User: How does a binder cover a site where greasy leucines and phenylalanines lie beside charged arginines? My target is a DUF5753 domain-containing protein from Saccharopolyspora.

Target: MLIPGLLQTSEYATAIVHGTDPDLNLAEVDTLVTARMGRQTLLNRPAAPKLEVLIEQSILERPAGGTGVMFRQLRHLVSATSQDNITLRVVPSAVGVHPGMAGPFVILDFEKHPSLVYLENRGSSAFLEESEHVAAAREALQSLQEVALSVENSVGLVNSIADGLV

Starting minibinder: DEDIFDEFEEALKKFLALGGKPRITVSSKNEELSVYEEDGYYVLEYRYKRTGESVKLRTPASDVKDDPENLFQLFMNLQIIAGLLPP

This is the structural model for those sequences.
Amino acid sequence: MLIPGLLQTSEYATAIVHGTDPDLNLAEVDTLVTARMGRQTLLNRPAAPKLEVLIEQSILERPAGGTGVMFRQLRHLVSATSQDNITLRVVPSAVGVHPGMAGPFVILDFEKHPSLVYLENRGSSAFLEESEHVAAAREALQSLQEVALSVENSVGLVNSIADGLV
Amino acid sequence: DEDIFDEFEEALKKFLALGGKPRITVSSKNEELSVYEEDGYYVLEYRYKRTGESVKLRTPASDVKDDPENLFQLFMNLQIIAGLLPP
């Protein structure tokens, strides 16, 4: 499982693209990564959605692209949480999370559009937009939030993991 | 910037200028974007060709006729959502 694409550094995204499809040449990899980095800048716009991200600790501990790339990726996550519209909470490994939740969980709250939920599950992804599905996802999120670290403690854990790489 | 999303922004302006009638589709090697009317809604559709994954967002056509910025806001939302898809 991966750090959500909207929160990836270009180095992390490059490692993922290359590892997933090693037949791509450097120009093709660069094209795909550049498009993804461009989409992230929209999170800085005044009407940008609010993102609530829950991520398992094990995802933060799985290096991609080597320890240097992973260190900078983890520091980027911390930096991203300084934006008012991005909330990151970590589910610690000691909790033994949760049959059926195998990847990052992102809720997108828009000003003028119904909320969406992004799930990654068993190598597939889904966007859930119907109100019944969003409500069910919020209920599952509520259960995870009972065991997830606070925002402050989540940042502390991400920094601790990053410090262990250097 | 020769991004398909820049090209699609121009397509949205054309779609509105034409009264929201014809479907307009813009394609690249890896991505496809469409705008069309369906059941009283304007629909934006993104398709990622590498995985076959797609996303649709829609808004009432009447809301766009009242304020065309509502379509461009929907387009911004679609671009953000596309950033979550796996590479």

Advisor: It must bury hydrophobic surface while leaving charges water or a partner. All structures and outcomes here are computed, with none confirmed by measurement. Each step alters the working design, the best binder so far, and swaps carry forward only if it then ranks higher.

User: What do I81F and A82K do in helix 3?

Advisor: They are predicted to be harmful. Phe81 trades target Phe110 for Leu108, while Lys82 sits against target Arg39, which loses its salt bridge to binder Glu31. Either bulk or charge could be responsible.

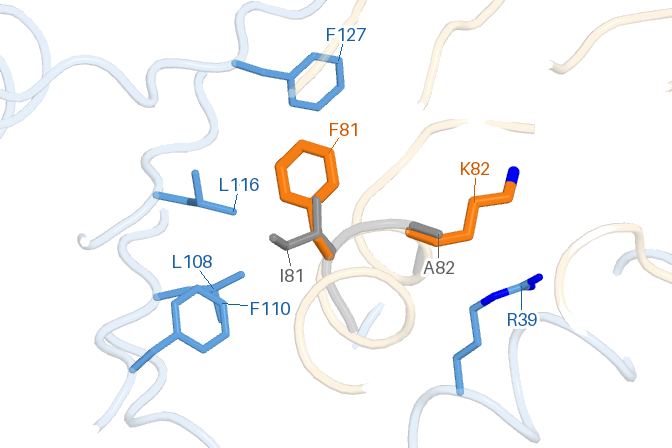
I81F and A82K near target Arg39, Leu108 and Phe110, with old side chains gray, new ones orange and target residues blue. Only one of the repeated predictions is pictured each time, with dashes for its possible hydrogen bonds; a bond that most other predictions lack is treated as absent in the text.

User: And R50K, K56N and Q73R?

Advisor: The ranking hardly moves. Loop residue 50 gives up its salt bridge to target Asp21 and meets Leu24 instead. Position 56 loses a marginal contact, and Arg73 approaches the like charge of target Lys112.

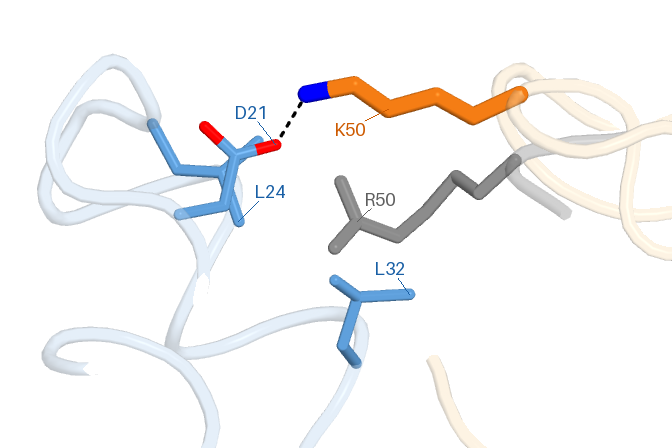
R50K beside target Asp21, Leu24 and Leu32.

User: What about Y48E with L85I?

Advisor: The pair is predicted to be harmless, without gain. Ile85 preserves the backbone hydrogen bond to target Arg36 and the contact with Phe127, while strand residue 48 stays peripheral.

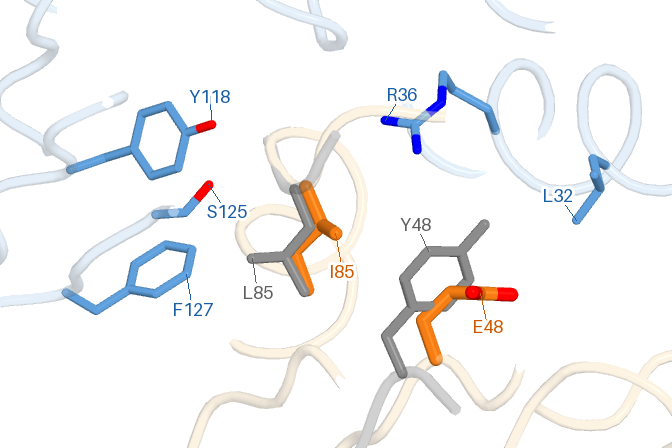
L85I and Y48E near target Leu32, Arg36 and Phe127.

User: How do R50E and Q79E fare?

Advisor: They rank lower. Glu79 still meets target Leu42, but Glu50 replaces the salt bridge to target Asp21 with neighboring negative charges, a plausible penalty.

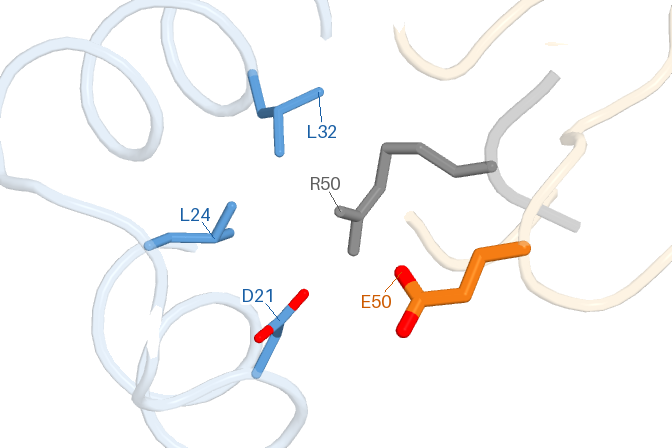
R50E with target Asp21, Leu24 and Leu32.

User: A82D and P86Q?

Advisor: The calculation disfavors them. Asp82 forms a salt bridge with target Arg39 as binder Glu31 loses its own, so the new pairing may merely displace another. Gln86, in the tail, only grazes target Arg36.

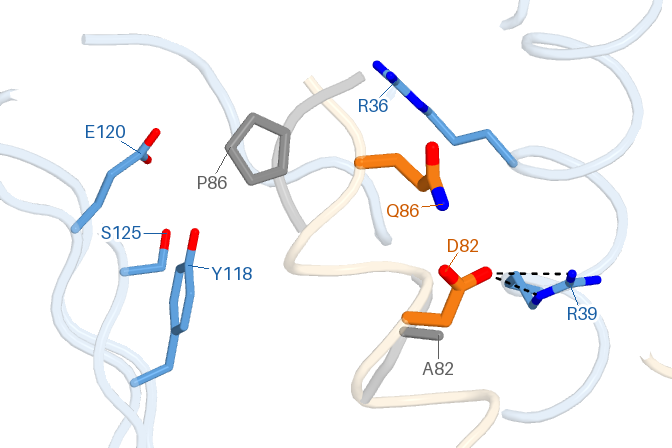
P86Q and A82D near target Arg36 and Arg39.

User: What happens with L12V and G83V?

Advisor: This version ranks higher and becomes the working design. Where glycine scarcely reached the target, Val83 in helix 3 nestles against its Gly5, Leu6, Arg36 and Arg39, adding a backbone hydrogen bond to Arg36. Filling that space probably helps, though Val12, which has no steady target contact, could contribute indirectly.

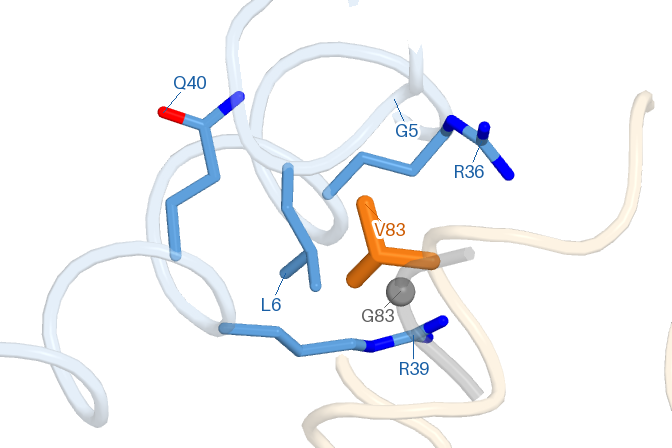
G83V among target Gly5, Leu6, Arg36 and Arg39.

User: And R58D with L84F?

Advisor: They are predicted to be harmful. Phe84 reaches target Val106 but loses the backbone hydrogen bond to Tyr118, and binder residues 83 and 85 lose theirs to target Arg36. The ring may unseat the helix end. Position 58 remains marginal.

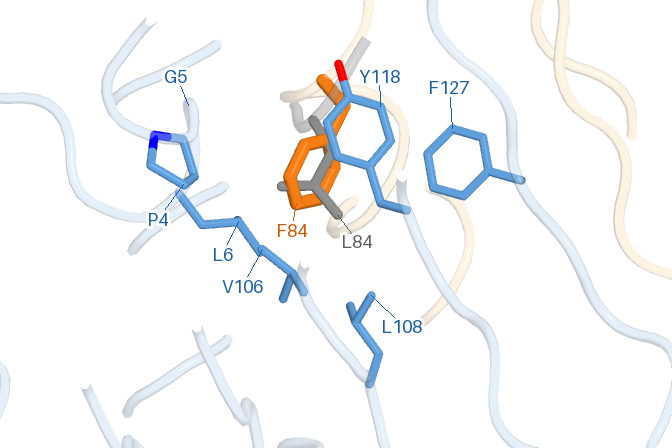
L84F amid target Leu6, Val106, Tyr118 and Phe127.

User: Y48D and I80F?

Advisor: These rank lower. Asp48 loses tyrosine's faint contacts. Phe80 adds target Leu43 and Ala48, but binder Met76 and Ile81 lose target Leu42 and Phe110 respectively, suggesting that the ring fits at its neighbors' expense.

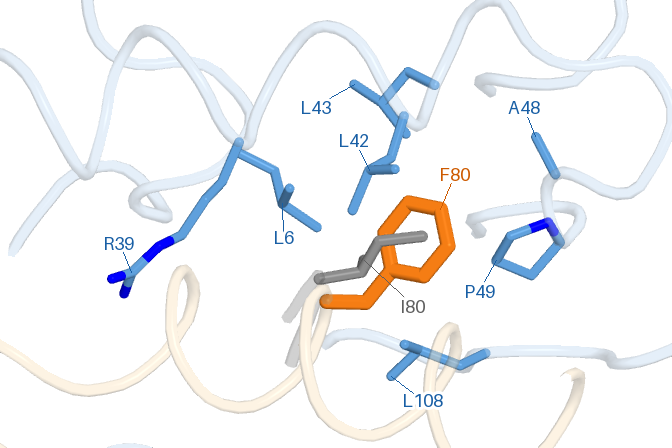
I80F near target Leu6, Leu42, Leu43 and Pro49.

User: What of E53Q and P86K?

Advisor: They are strongly disfavored. Gln53 gains a hydrogen bond to target Ser125 and Lys86 finds target Leu2, yet the helix end loses its backbone bonds to target Arg36 and its contact with Leu108. Those losses may outweigh the gains.

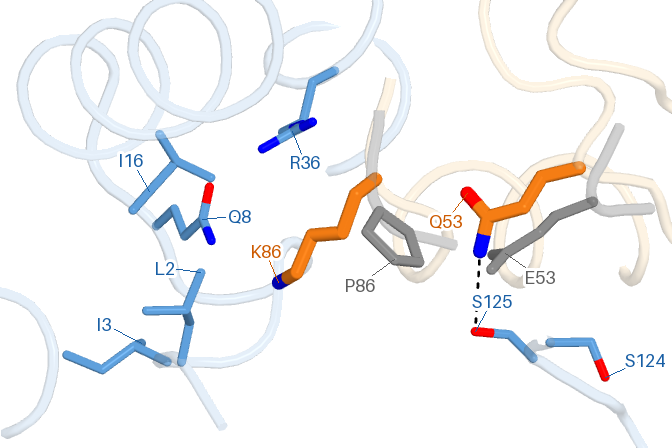
P86K and E53Q with target Leu2, Arg36 and Ser125.

User: How about Y48K and A82S?

Advisor: They rank far higher, and both carry forward. Ser82 offers target Arg39 a hydrogen bond that alanine's methyl cannot, and helix 3 gains contacts with target Arg45, Ala47 and Lys112. Lys48 lies near the like charge of target Arg36, so its contacts suggest no benefit, but neither swap is isolated.

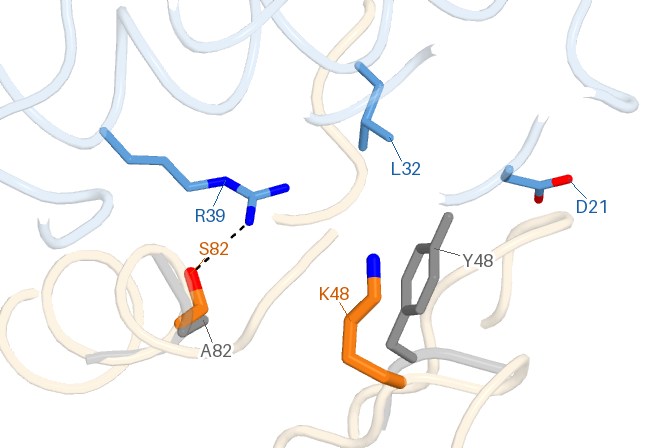
A82S and Y48K near target Asp21, Leu32 and Arg39.

User: R58Y with S82D?

Advisor: The design ranks far lower. Tyr58 rests against target His113 without the earlier backbone hydrogen bond. Asp82 pairs with target Arg39, and again binder Glu31 loses that bridge, hinting that the two acids compete where a neutral hydroxyl can coexist.

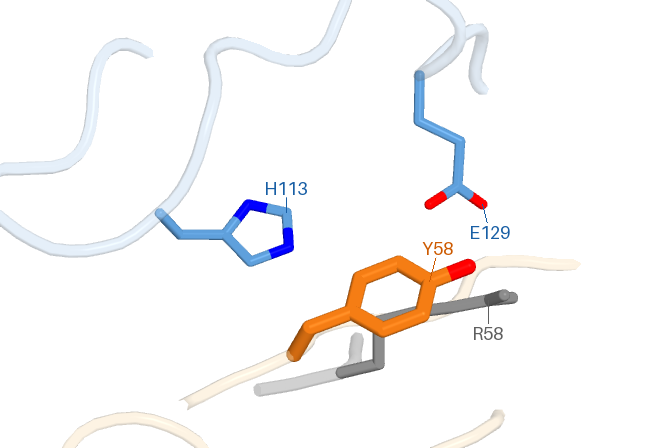
R58Y beside target His113 and Glu129.

User: What do E2K, N30F and P86M do?

Advisor: Together they are predicted to be helpful, and they join the working design. Two loop positions that only skimmed the target now engage it: Phe30 covers its Leu24, Glu28 and Leu32, and Met86 lies along its Leu32, Ala35, Arg36 and Arg39. The added burial plausibly offsets the backbone bonds lost at binder positions 83 and 85. Lys2 makes no lasting contact.

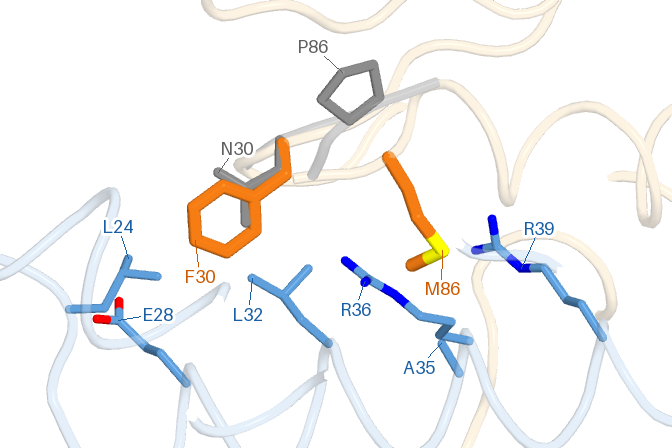
P86M and N30F near target Leu24, Leu32 and Arg36, with the old binder laid onto the new pose.

User: And F5L with R58A?

Advisor: The calculation disfavors this step. Leu5 in helix 1 still touches target Arg39, but Ala58 gives up a salt bridge to target Glu129 and a backbone bond to His113, which may be the greater cost.

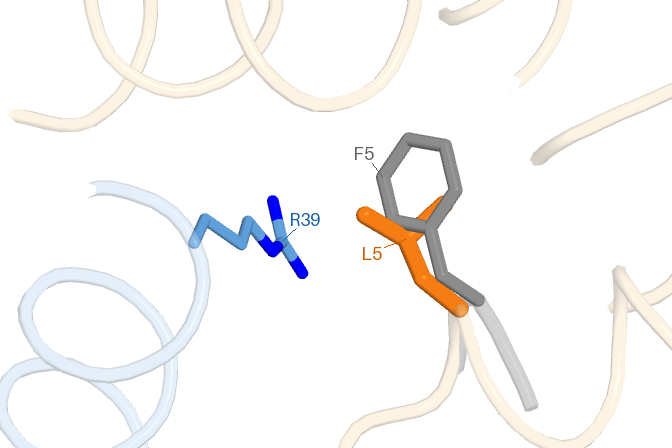
F5L beside target Arg39.

User: E53A, V55A and L57R, all in strand 4?

Advisor: They rank far lower, and no reliable pose emerges. The original residues hydrogen-bond to target Ser125 and lean on Phe127 and His113. Trimming two side chains and charging another may undo that support, but the new contacts are unknown.

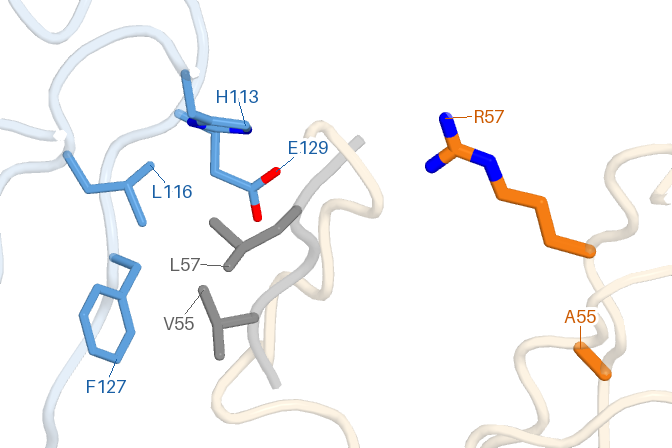
L57R and V55A near target His113 and Phe127, with the variant laid onto the earlier design's pose.

User: What about F30N, M76Y and V83G?

Advisor: These are predicted to be very harmful. Asn30 retains only target Leu32, and Tyr76 loses target Leu42. Gly83 makes a backbone hydrogen bond with target Leu6 but vacates valine's space. All three shed nonpolar contact, a likely cause.

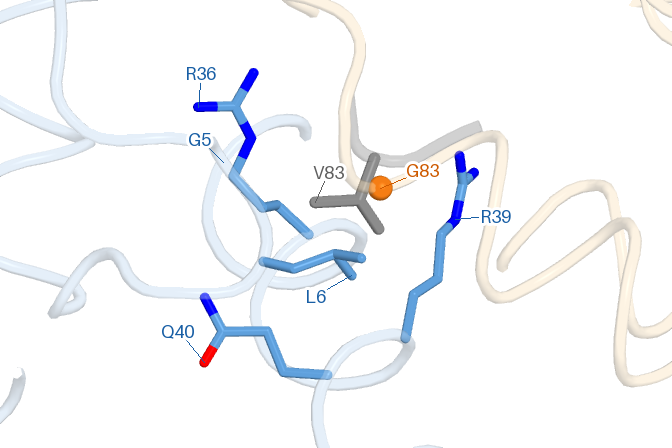
V83G among target Gly5, Leu6, Arg36 and Arg39.

User: K29H, M86Y and P87W?

Advisor: The trio is strongly disfavored. His29 turns a salt bridge to target Glu28 into a hydrogen bond. Tyr86 loses methionine's fit along the target helix, and Trp87 moves to target Pro4 and Val106, perhaps because the rings cannot follow the tail's former path.

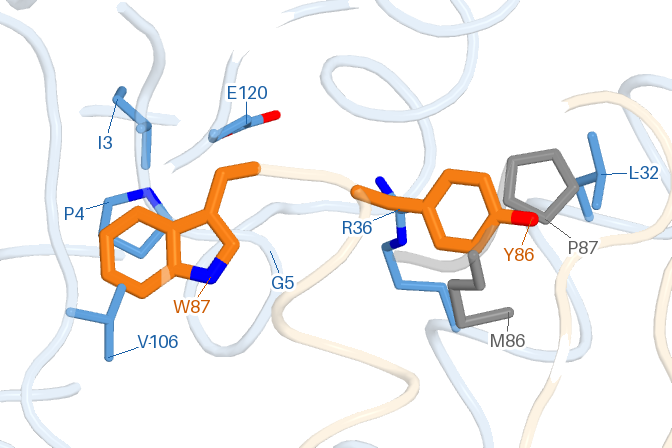
M86Y and P87W near target Pro4, Arg36 and Val106, with the old binder laid onto the new pose.

User: How do Q79Y and M86R fare?

Advisor: They rank far lower, and the pose shifts. Arg86 leaves the target helix to pair with target Glu120. Tyr79 adds target Arg39, but binder Ile80 loses target Leu6 and Leu43. The new salt bridge apparently cannot repay the disturbed hydrophobic fit.

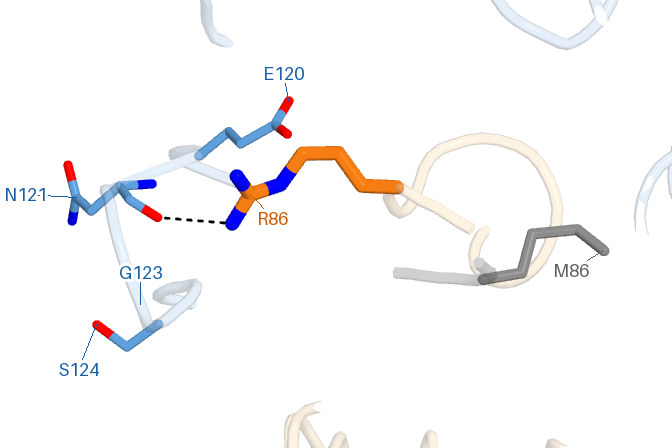
M86R near target Glu120, with the old binder laid onto the new pose.

User: And L74F with L84A?

Advisor: The pair is predicted to be harmful. Phe74 adds target Lys112, which loses its hydrogen bond to binder Asn70. Ala84 no longer reaches target Leu6 or Leu108 and loses the backbone bond to Tyr118, so it probably underfills the pocket.

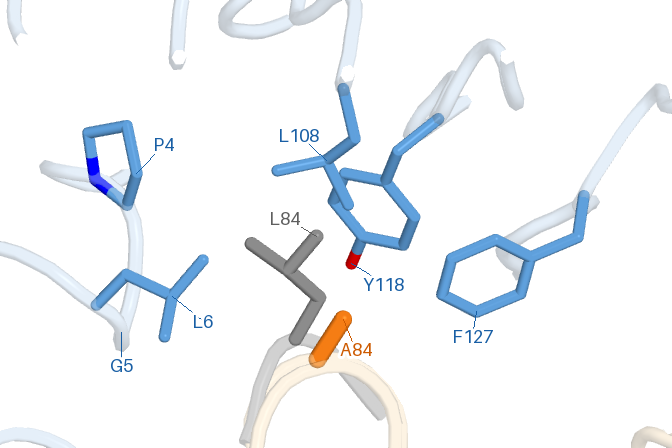
L84A amid target Leu6, Leu108, Tyr118 and Phe127.

User: Which design is best overall?

Advisor: The one carrying E2K, L12V, N30F, Y48K, A82S, G83V and P86M. It ranks far higher than the start, with a confidently predicted interface.

Final sequence: DKDIFDEFEEAVKKFLALGGKPRITVSSKFEELSVYEEDGYYVLEYRKKRTGESVKLRTPASDVKDDPENLFQLFMNLQIISVLLMP

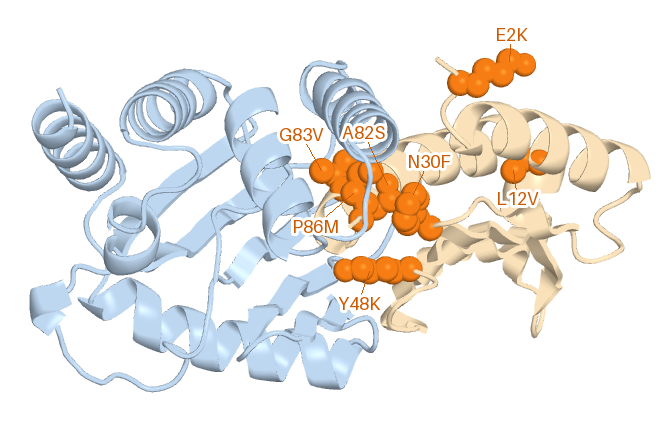
The whole final complex, with the target pale blue, the binder pale orange and side chains that differ from the start as orange spheres.

User: So what does this target want from a binder?

Advisor: The predictions favor an aliphatic face on helix 3, with Ile80, Ile81, Val83 and Leu84 covering the target's hydrophobic patch and a small, neutral Ser82 meeting target Arg39. In the binder's loops, they favor hydrophobic Phe30 and flexible Met86 around target Leu32. Strand 4 lends support through Glu53, Val55 and Leu57, while binder Lys29, Glu31, Arg50 and Arg58 pair with opposite charges on the target.

Because the swaps come in groups, each preference is an inference. The predictions argue against aromatic rings at binder positions 80, 81 and 84, undersized residues at 83 and 84, charge at 82, acid at 50, and charged or aromatic residues at 86.